Fitting a helical minibinder to a DUF2059 domain

A site lined with leucine, isoleucine and methionine poses a problem of shape. Such side chains offer no hydrogen bonds to steer a partner into place, so a binder must cover them closely without crowding them, while accommodating the polar groups nearby. Here the site is a largely helical surface of a DUF2059 domain-containing protein from Pedobacter puniceum, and the binder is a 71-residue miniprotein with two helices. Every structure and every verdict on binding below comes from computation, not experiment.

Target sequence: MFIMNYFIVYIFLTITIGYHQVCFSQPKQEKIIELTKLMKQDSLMEKVIKSTLGPLLSQQNNLKTRLAMEKKINEMLPLINEMNEKLLENDLVKIYMNYFTETDIDELIKFYSSPIGRKLHSVSPTITKELITIVNQKYLPIILKTVSQN

Starting binder: MFGEYFAIAASSLLAVLAELKPVVEELEEEAEDNDDDEEEKEELEELEEKIEKAMEKLSIAASVLEGIPIQ

Folding the sequences together gives this model.
């Protein structure tokens, strides 16, 4: 009798706790999805891949080599774009749920909807590309020299 | 923001480079089998070296970031 009663109470508490989490999480999760749409960079990885590998392709004098490389790149781009979409819409949302309050997300949405937030969003791909170039050209040689001397 | 897109860009570029390497290796094997001229073989070897260097640089950059404490 007592074991059955405790089991029923335990199930009810588990359902109640689970329902409470779902109710509080849905508005926050939907807001994070909205934030992700404001931050989304259409075709960013395609642009990065083409601009970085474009010089390598143009250096190939052999048409067969260039076409084979272009074929592989073109096969991978849709898969990379699909991966990026899933990362941003599903995985990033779950990560943000662990680190930000609903109020934090409201403030981020307000920022990225503002004129300065829209400007930052528009220049972010260029800043990222410039930083990658600096790391590869300026800092990576220094790091490699340091590691090889130890 | 920047961190998320930087990591995705580096990983995506590494994946493409890793898939380009076997494409170049297959072309090298075909050039050797057909006794093609030495210029084509040298171009493919240079290309493979450039791909390997790019992959190494990206992998080292990722290792530097991994070593930074997250607070």
């Amino acid at each position: 009798m007592f074991i059955m009663n405790y089991f029923i109470v335990y199930i009810f508490l588990t359902i109640t706790i689970g329902y409470h989490q779902v109710c509080f999480s849905q508005p926050k999760q939907e807001k994070i999805i909205e934030l992700t749409k404001l931050m989304k960079q259409d075709s960013l990885m395609e642009k990065v891949i083409k601009s970085t590998l474009g010089p390598l392709l143009s250096q190939q004098n052999n048409l067969k080599t260039r076409l084979a490389m272009e074929k592989k790149i073109n096969e991978m781009l849709p898969l990379i774009n699909e991966m990026n979409e899933k990362l941003l819409e599903n995985d990033l949302v779950k990560i943000y749920m662990n680190y930000f309050t609903e109020t934090d997300i409201d403030e981020l949405i307000k920022f990225y909807s503002s004129p300065i937030g829209r400007k930052l969003h528009s220049v972010s791909p260029t800043i990222t590309k410039e930083l990658i170039t600096i790391v590869n050209q300026k800092y990576l040689p220094i790091i490699l020299k340091t590691v090889s001397q130890n | 923001m920047f961190g998320e897109y930087f990591a995705i860009a580096a990983s995506s570029l590494l994946a493409v480079l890793a898939e380009l390497k076997p494409v170049v290796e297959e072309l090298e094997e075909e050039a050797e089998d057909n006794d093609d001229d030495e210029e084509e073989k040298e171009e493919l070897e240079e290309l493979e070296e450039k791909i390997e260097k790019a992959m190494e640089k990206l992998s080292i950059a990722a290792s530097v970031l991994e070593g930074i404490p997250i607070q």

Each trial makes replacements in the binder and is compared with the parent sequence, meaning the best design so far.

Trial 1 makes E4Q, and predicted binding is essentially unchanged. Near the start of the first helix, glutamate hydrogen bonds to target Y96, and glutamine does the same. The negative charge appears unnecessary, but the parent sequence stays.

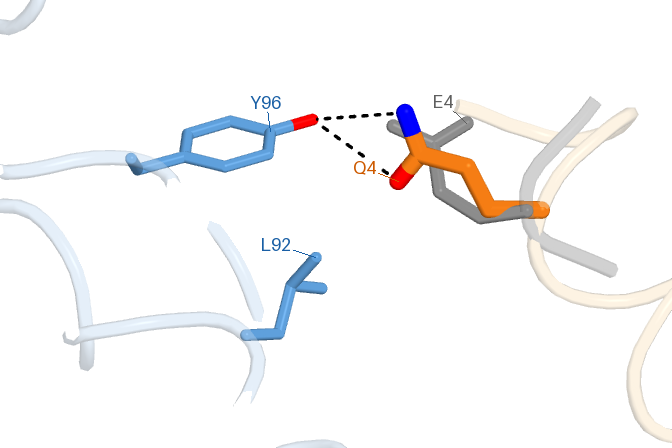
E4Q beside target L92 and Y96, with the old side chain gray, the new one orange and target residues blue. Throughout, dashed lines are the polar contacts of just the one model drawn; the description keeps to bonds found in a majority of the models.

Trial 2, L47R, is predicted to bind much more weakly. In the second helix, leucine lies against target L56, Q60 and M69, whereas the arginine variant yields no reliable model of the complex. A long, charged side chain probably suits this mostly nonpolar spot poorly.

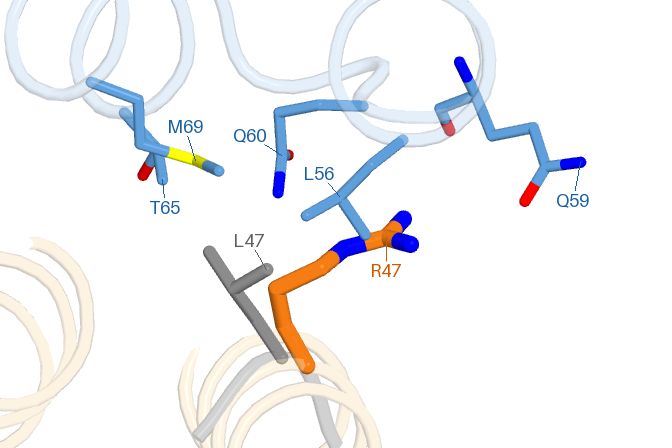
L47R with target L56, Q59, Q60, T65 and M69.

With V64W, trial 3 is predicted to bind about as tightly as before. The valine, in the second helix, has no consistent target partner. Tryptophan reaches target I143, and binder F2 picks up target L131, but extra contact alone does not earn the replacement a place.

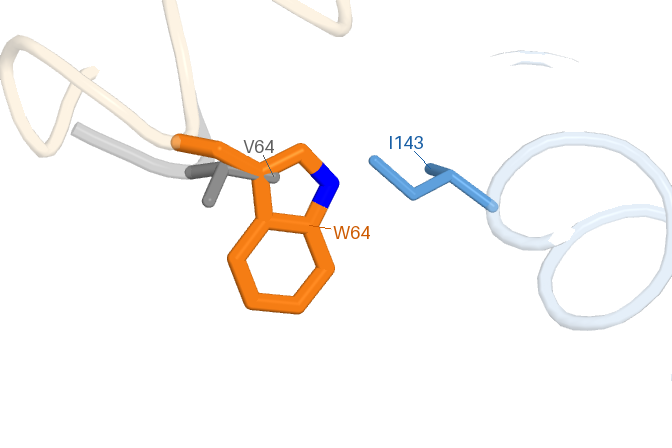
V64W with target I143.

Trial 4 combines V16F and L20Y, and the pair is predicted to bind far more weakly. Along the first helix, V16 meets target L53 and M76, while L20 meets target M69, K72 and I73. With both rings present, no dependable binding mode emerges. Crowding is a plausible cause, though neither replacement can be blamed individually.

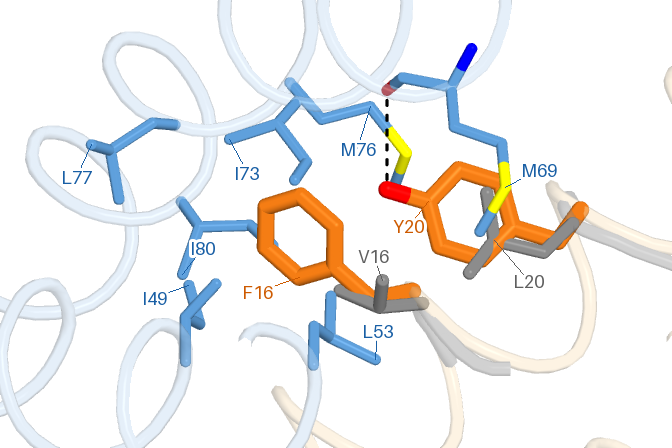
V16F and L20Y with target L53, M69, I73, M76 and I80.

In trial 5, I51T gives a design predicted to bind much more weakly. This second-helix isoleucine only grazes target L56, and threonine makes no lasting contact. So small a loss hardly explains the result. Isoleucine may also support packing between the binder's helices, which a smaller, polar residue would do less well.

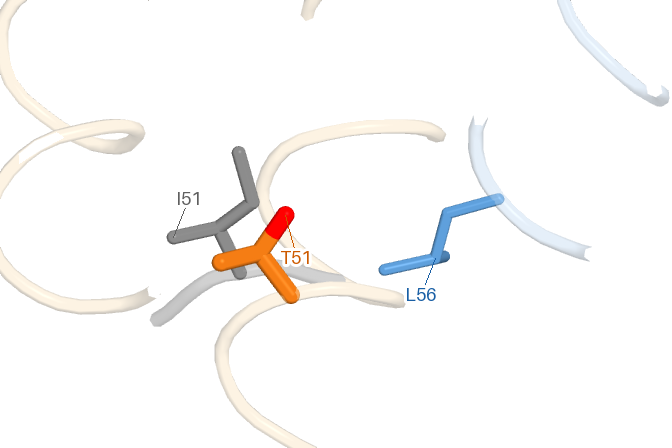
I51T with target L56.

M1H, in trial 6, leaves predicted binding about where it was. At the binder's N terminus, histidine rests against target M39 and Y112 just as methionine does. This end seems to tolerate a more polar residue, and the parent sequence is retained.

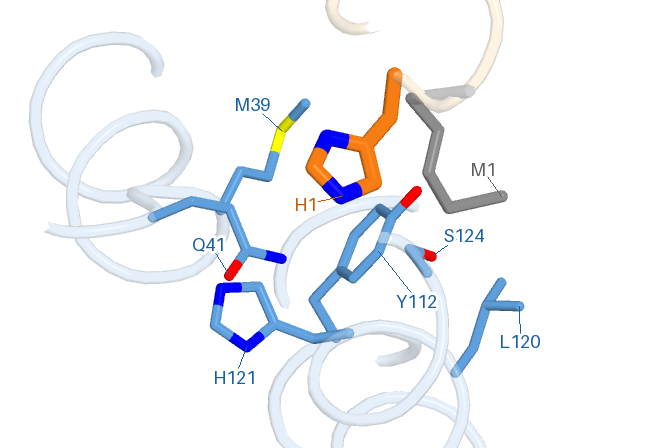
M1H with target M39, Y112 and their neighbors.

Trial 7 introduces E30Q, with no appreciable change in predicted binding. Far along the first helix, a salt bridge to target K64 becomes a hydrogen bond, while binder F2 and Y5 gain contacts elsewhere. A neutral partner apparently serves this lysine adequately, perhaps because water weakens charge pairing at an interface edge. E30 stays.

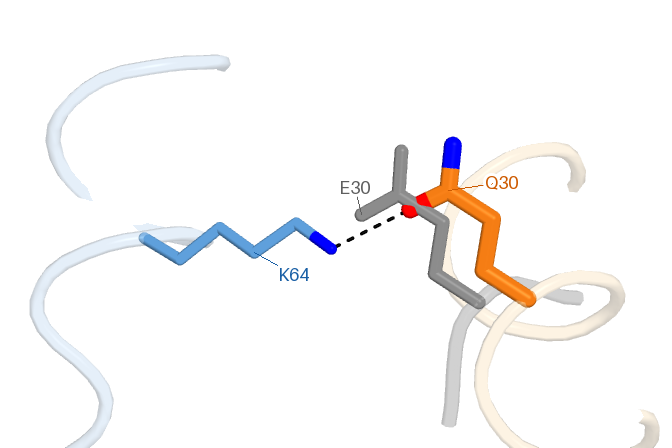
E30Q with target K64.

Trial 8 pairs F6G with E43Q and is predicted to bind about as well as the parent sequence. Glycine gives up the first-helix phenylalanine's packing against target T128 and I132. In the second helix, glutamine loses glutamate's faint contact with target Q60, N61 and N62. Neither original side chain seems essential in this background, although the two effects could offset each other. The pair is not kept.

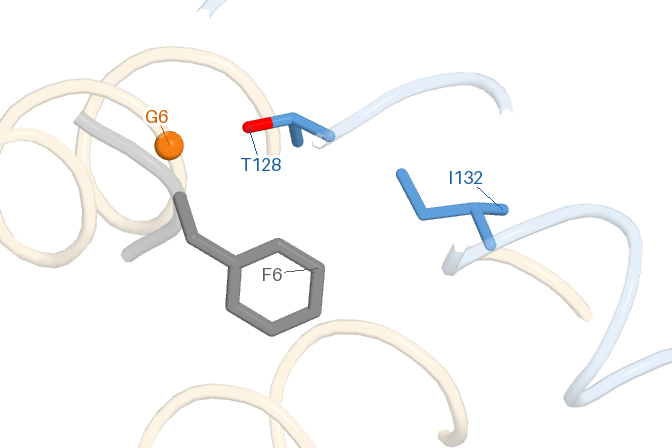
F6G with target T128 and I132.

For E19N in trial 9, predicted binding holds roughly steady. Asparagine, midway along the first helix, lies against target K72 and M76 as glutamate does, while contacts nearer the binder's N terminus reshuffle. The glutamate forms no salt bridge with that lysine, which may be why its charge is dispensable. The parent sequence stands.

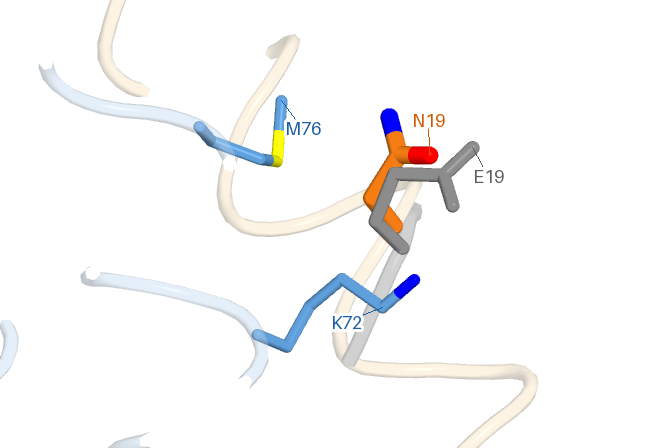
E19N with target K72 and M76.

Trial 10 makes L13V, which is predicted to bind more tightly. Leucine at this first-helix position touches target T52 and L53; the smaller valine keeps both and adds target V48 and I49. Binder S12 also gains a hydrogen bond to target N84, and binder I8 trades target M45 for N84 and L88, although binder L47 and K50 lose target L56. The shorter side chain probably lets the helix settle more snugly against this nonpolar patch. L13V joins the parent sequence.

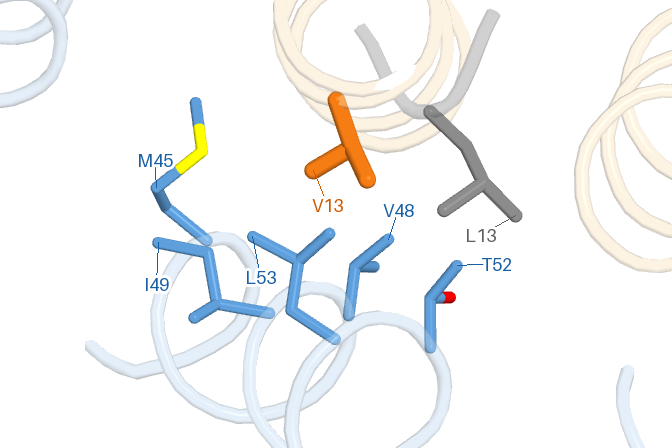
L13V with target M45, V48, I49, T52 and L53.

In trial 11, the I68V variant is predicted to bind more weakly. Neither side chain makes persistent target contact from this position in the C-terminal tail. Binder S12 loses its hydrogen bond to target N84 and binder I51 loses target L56, suggesting an indirect effect that the local contacts do not explain.

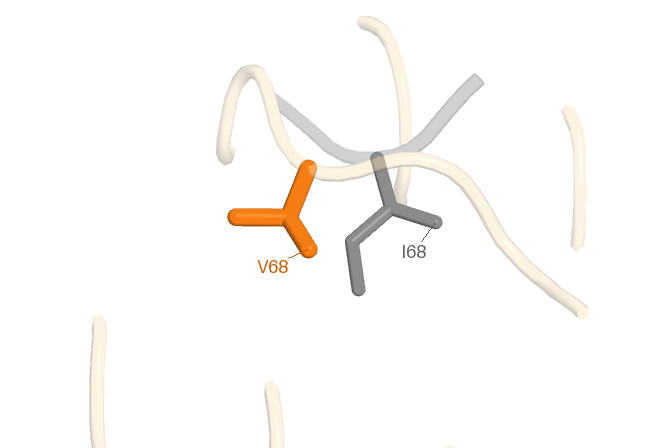
I68V, with no target residue near enough to be drawn.

Trial 12 tests L44M in the binder and is predicted to bind far more weakly. Both leucine and methionine reach target T65 from the second helix, so the contacts offer no explanation. Branched leucine may brace this region better than flexible methionine.

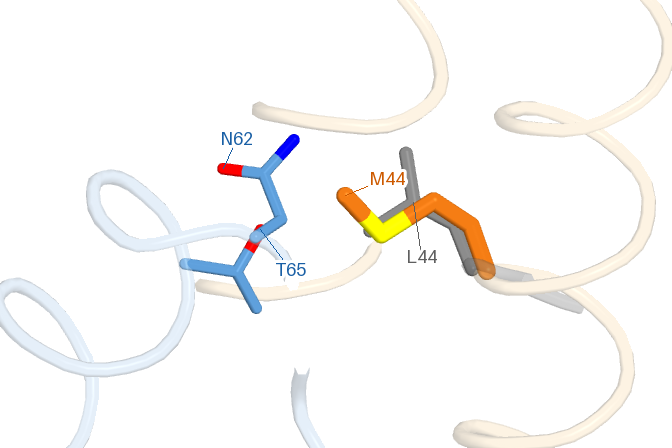
Binder replacement L44M with target N62 and T65.

I60L, in trial 13, is predicted to bind more weakly. From the second helix, isoleucine touches target L140, and leucine extends to target I143 and L144 as well. However, binder A61 loses target I132, and the hydrogen bond from binder S12 to target N84 disappears. Moving the side-chain branch may gain local contact at the expense of the wider fit.

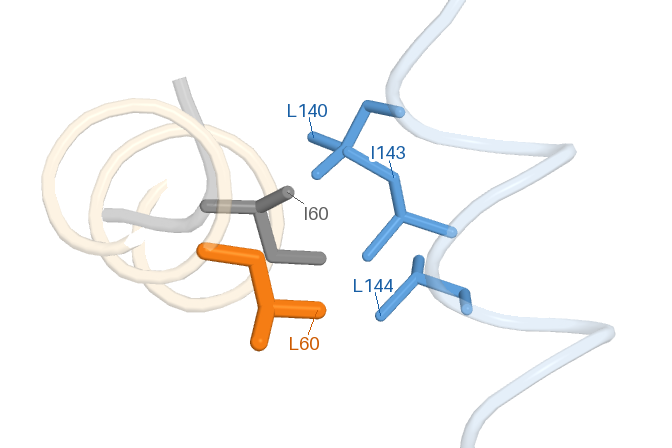
I60L with target L140, I143 and L144, the old binder laid onto the new pose.

Trial 14 brings together V16I and L65A, and the result is predicted to bind more tightly. Isoleucine keeps valine's contacts with target L53 and M76 and adds target I80. In the second helix, alanine only brushes target T128, as leucine does, while neighboring binder V64 gains target I132. One added carbon at position 16 may fill space that the ring in trial 4 would overfill, but neither trial isolates that position. Both replacements enter the parent sequence and share the credit.

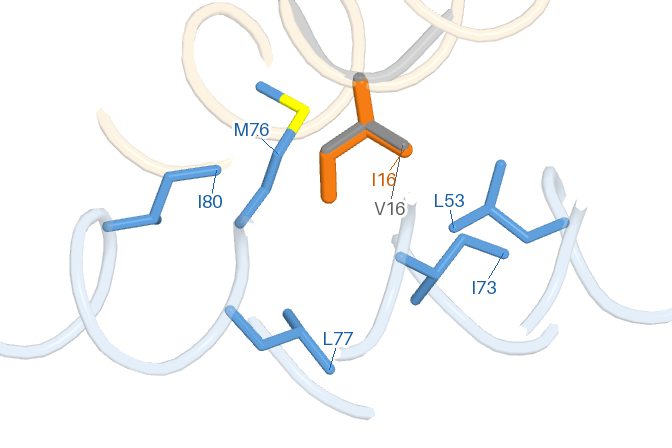
V16I with target L53, I73, M76, L77 and I80.

With E4M, trial 15 is predicted to bind more tightly. Methionine abandons glutamate's hydrogen bond and packing with target Y96 and settles against target L92. Binder Y5 gains target M39, though other nearby contacts are lost. Since glutamine made no difference in an earlier background, the benefit probably comes from nonpolar packing rather than simply from removing the charge. E4M is carried forward.

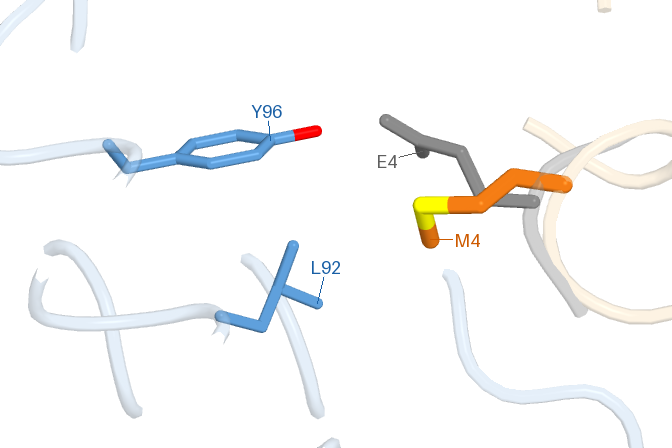
E4M with target L92 and Y96.

Trial 16 combines L17F and E19L and is predicted to bind much more weakly. In the first helix, L17 lies against target T52 and L53, and E19 against target K72 and M76. The variant has no trustworthy bound structure. The ring may crowd the interface, or position 19, which accepted asparagine, may need a polar residue; the two cannot be separated here.

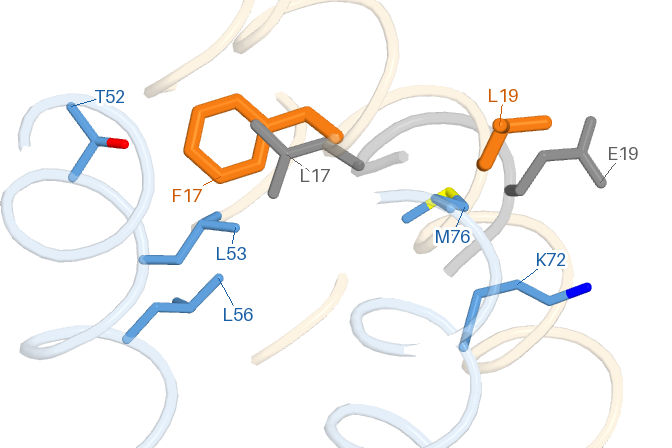
L17F and E19L with target T52, L53, L56, K72 and M76.

In trial 17, A9Q with L27M is predicted to bind more weakly. Both sit in the first helix. Alanine meets target M45 and V48, whereas glutamine meets target L44 and M45 and hydrogen bonds to target N84. Methionine preserves leucine's contacts with target K64 and T65. Binder V13 loses target I49, hinting that glutamine props the helix away, although L27M may also contribute.

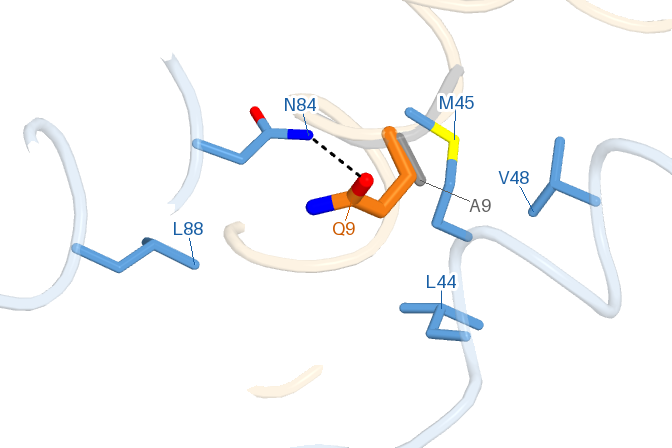
A9Q with target L44, M45, V48, N84 and L88.

Trial 18 makes A9W, which is predicted to bind far more weakly. Tryptophan exchanges alanine's contacts with target M45 and V48 for target T52 and I132, including a hydrogen bond to T52. The binder shifts, and its F2 loses target Q41, L44 and P125. As with glutamine, the likely lesson is that position 9 has little spare room, and a new hydrogen bond does not compensate.

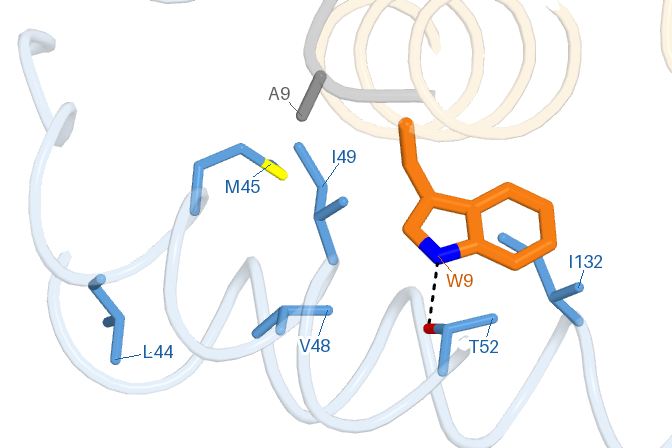
A9W with target L44, M45, V48, I49, T52 and I132.

The best design is the one from trial 15, carrying E4M, L13V, V16I and L65A. It has a confidently modelled interface and is predicted to bind much more tightly than the starting binder.

Final binder: MFGMYFAIAASSVLAILAELKPVVEELEEEAEDNDDDEEEKEELEELEEKIEKAMEKLSIAASVAEGIPIQ

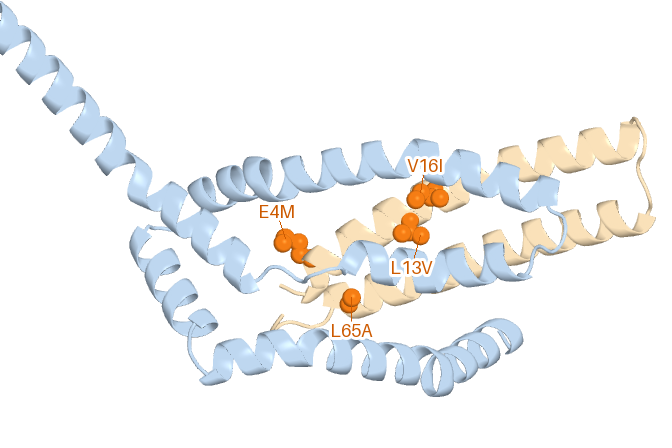
The final complex, with the target pale blue, the binder pale orange and side chains that differ from the start as orange spheres.

For this target, the predictions favor a closely fitted nonpolar face on the binder's first helix. That means a small alanine at position 9 against target M45 and V48, a compact valine at 13 against target V48, I49, T52 and L53, and aliphatic residues at 16, 17 and 20 along target L53, M69, I73, M76 and I80. At position 4, methionine against target L92 is preferred to a polar partner for target Y96. Binder F2 and Y5 cover the target around M39 to L44, though neither was varied.

On the second helix and tail, the predictions favor keeping binder L44, L47, I51, I60 and I68, where even conservative replacements can be costly, with alanine at 65 accompanying isoleucine at 16. Positions 1, 19 and 30 accept the polar alternatives tried. The changes to avoid are bulk at 9, arginine at 47, threonine at 51 and the tested pairs that put aromatic rings in the middle of the first helix. A new contact is expected to help only when the rest of the binder stays well seated.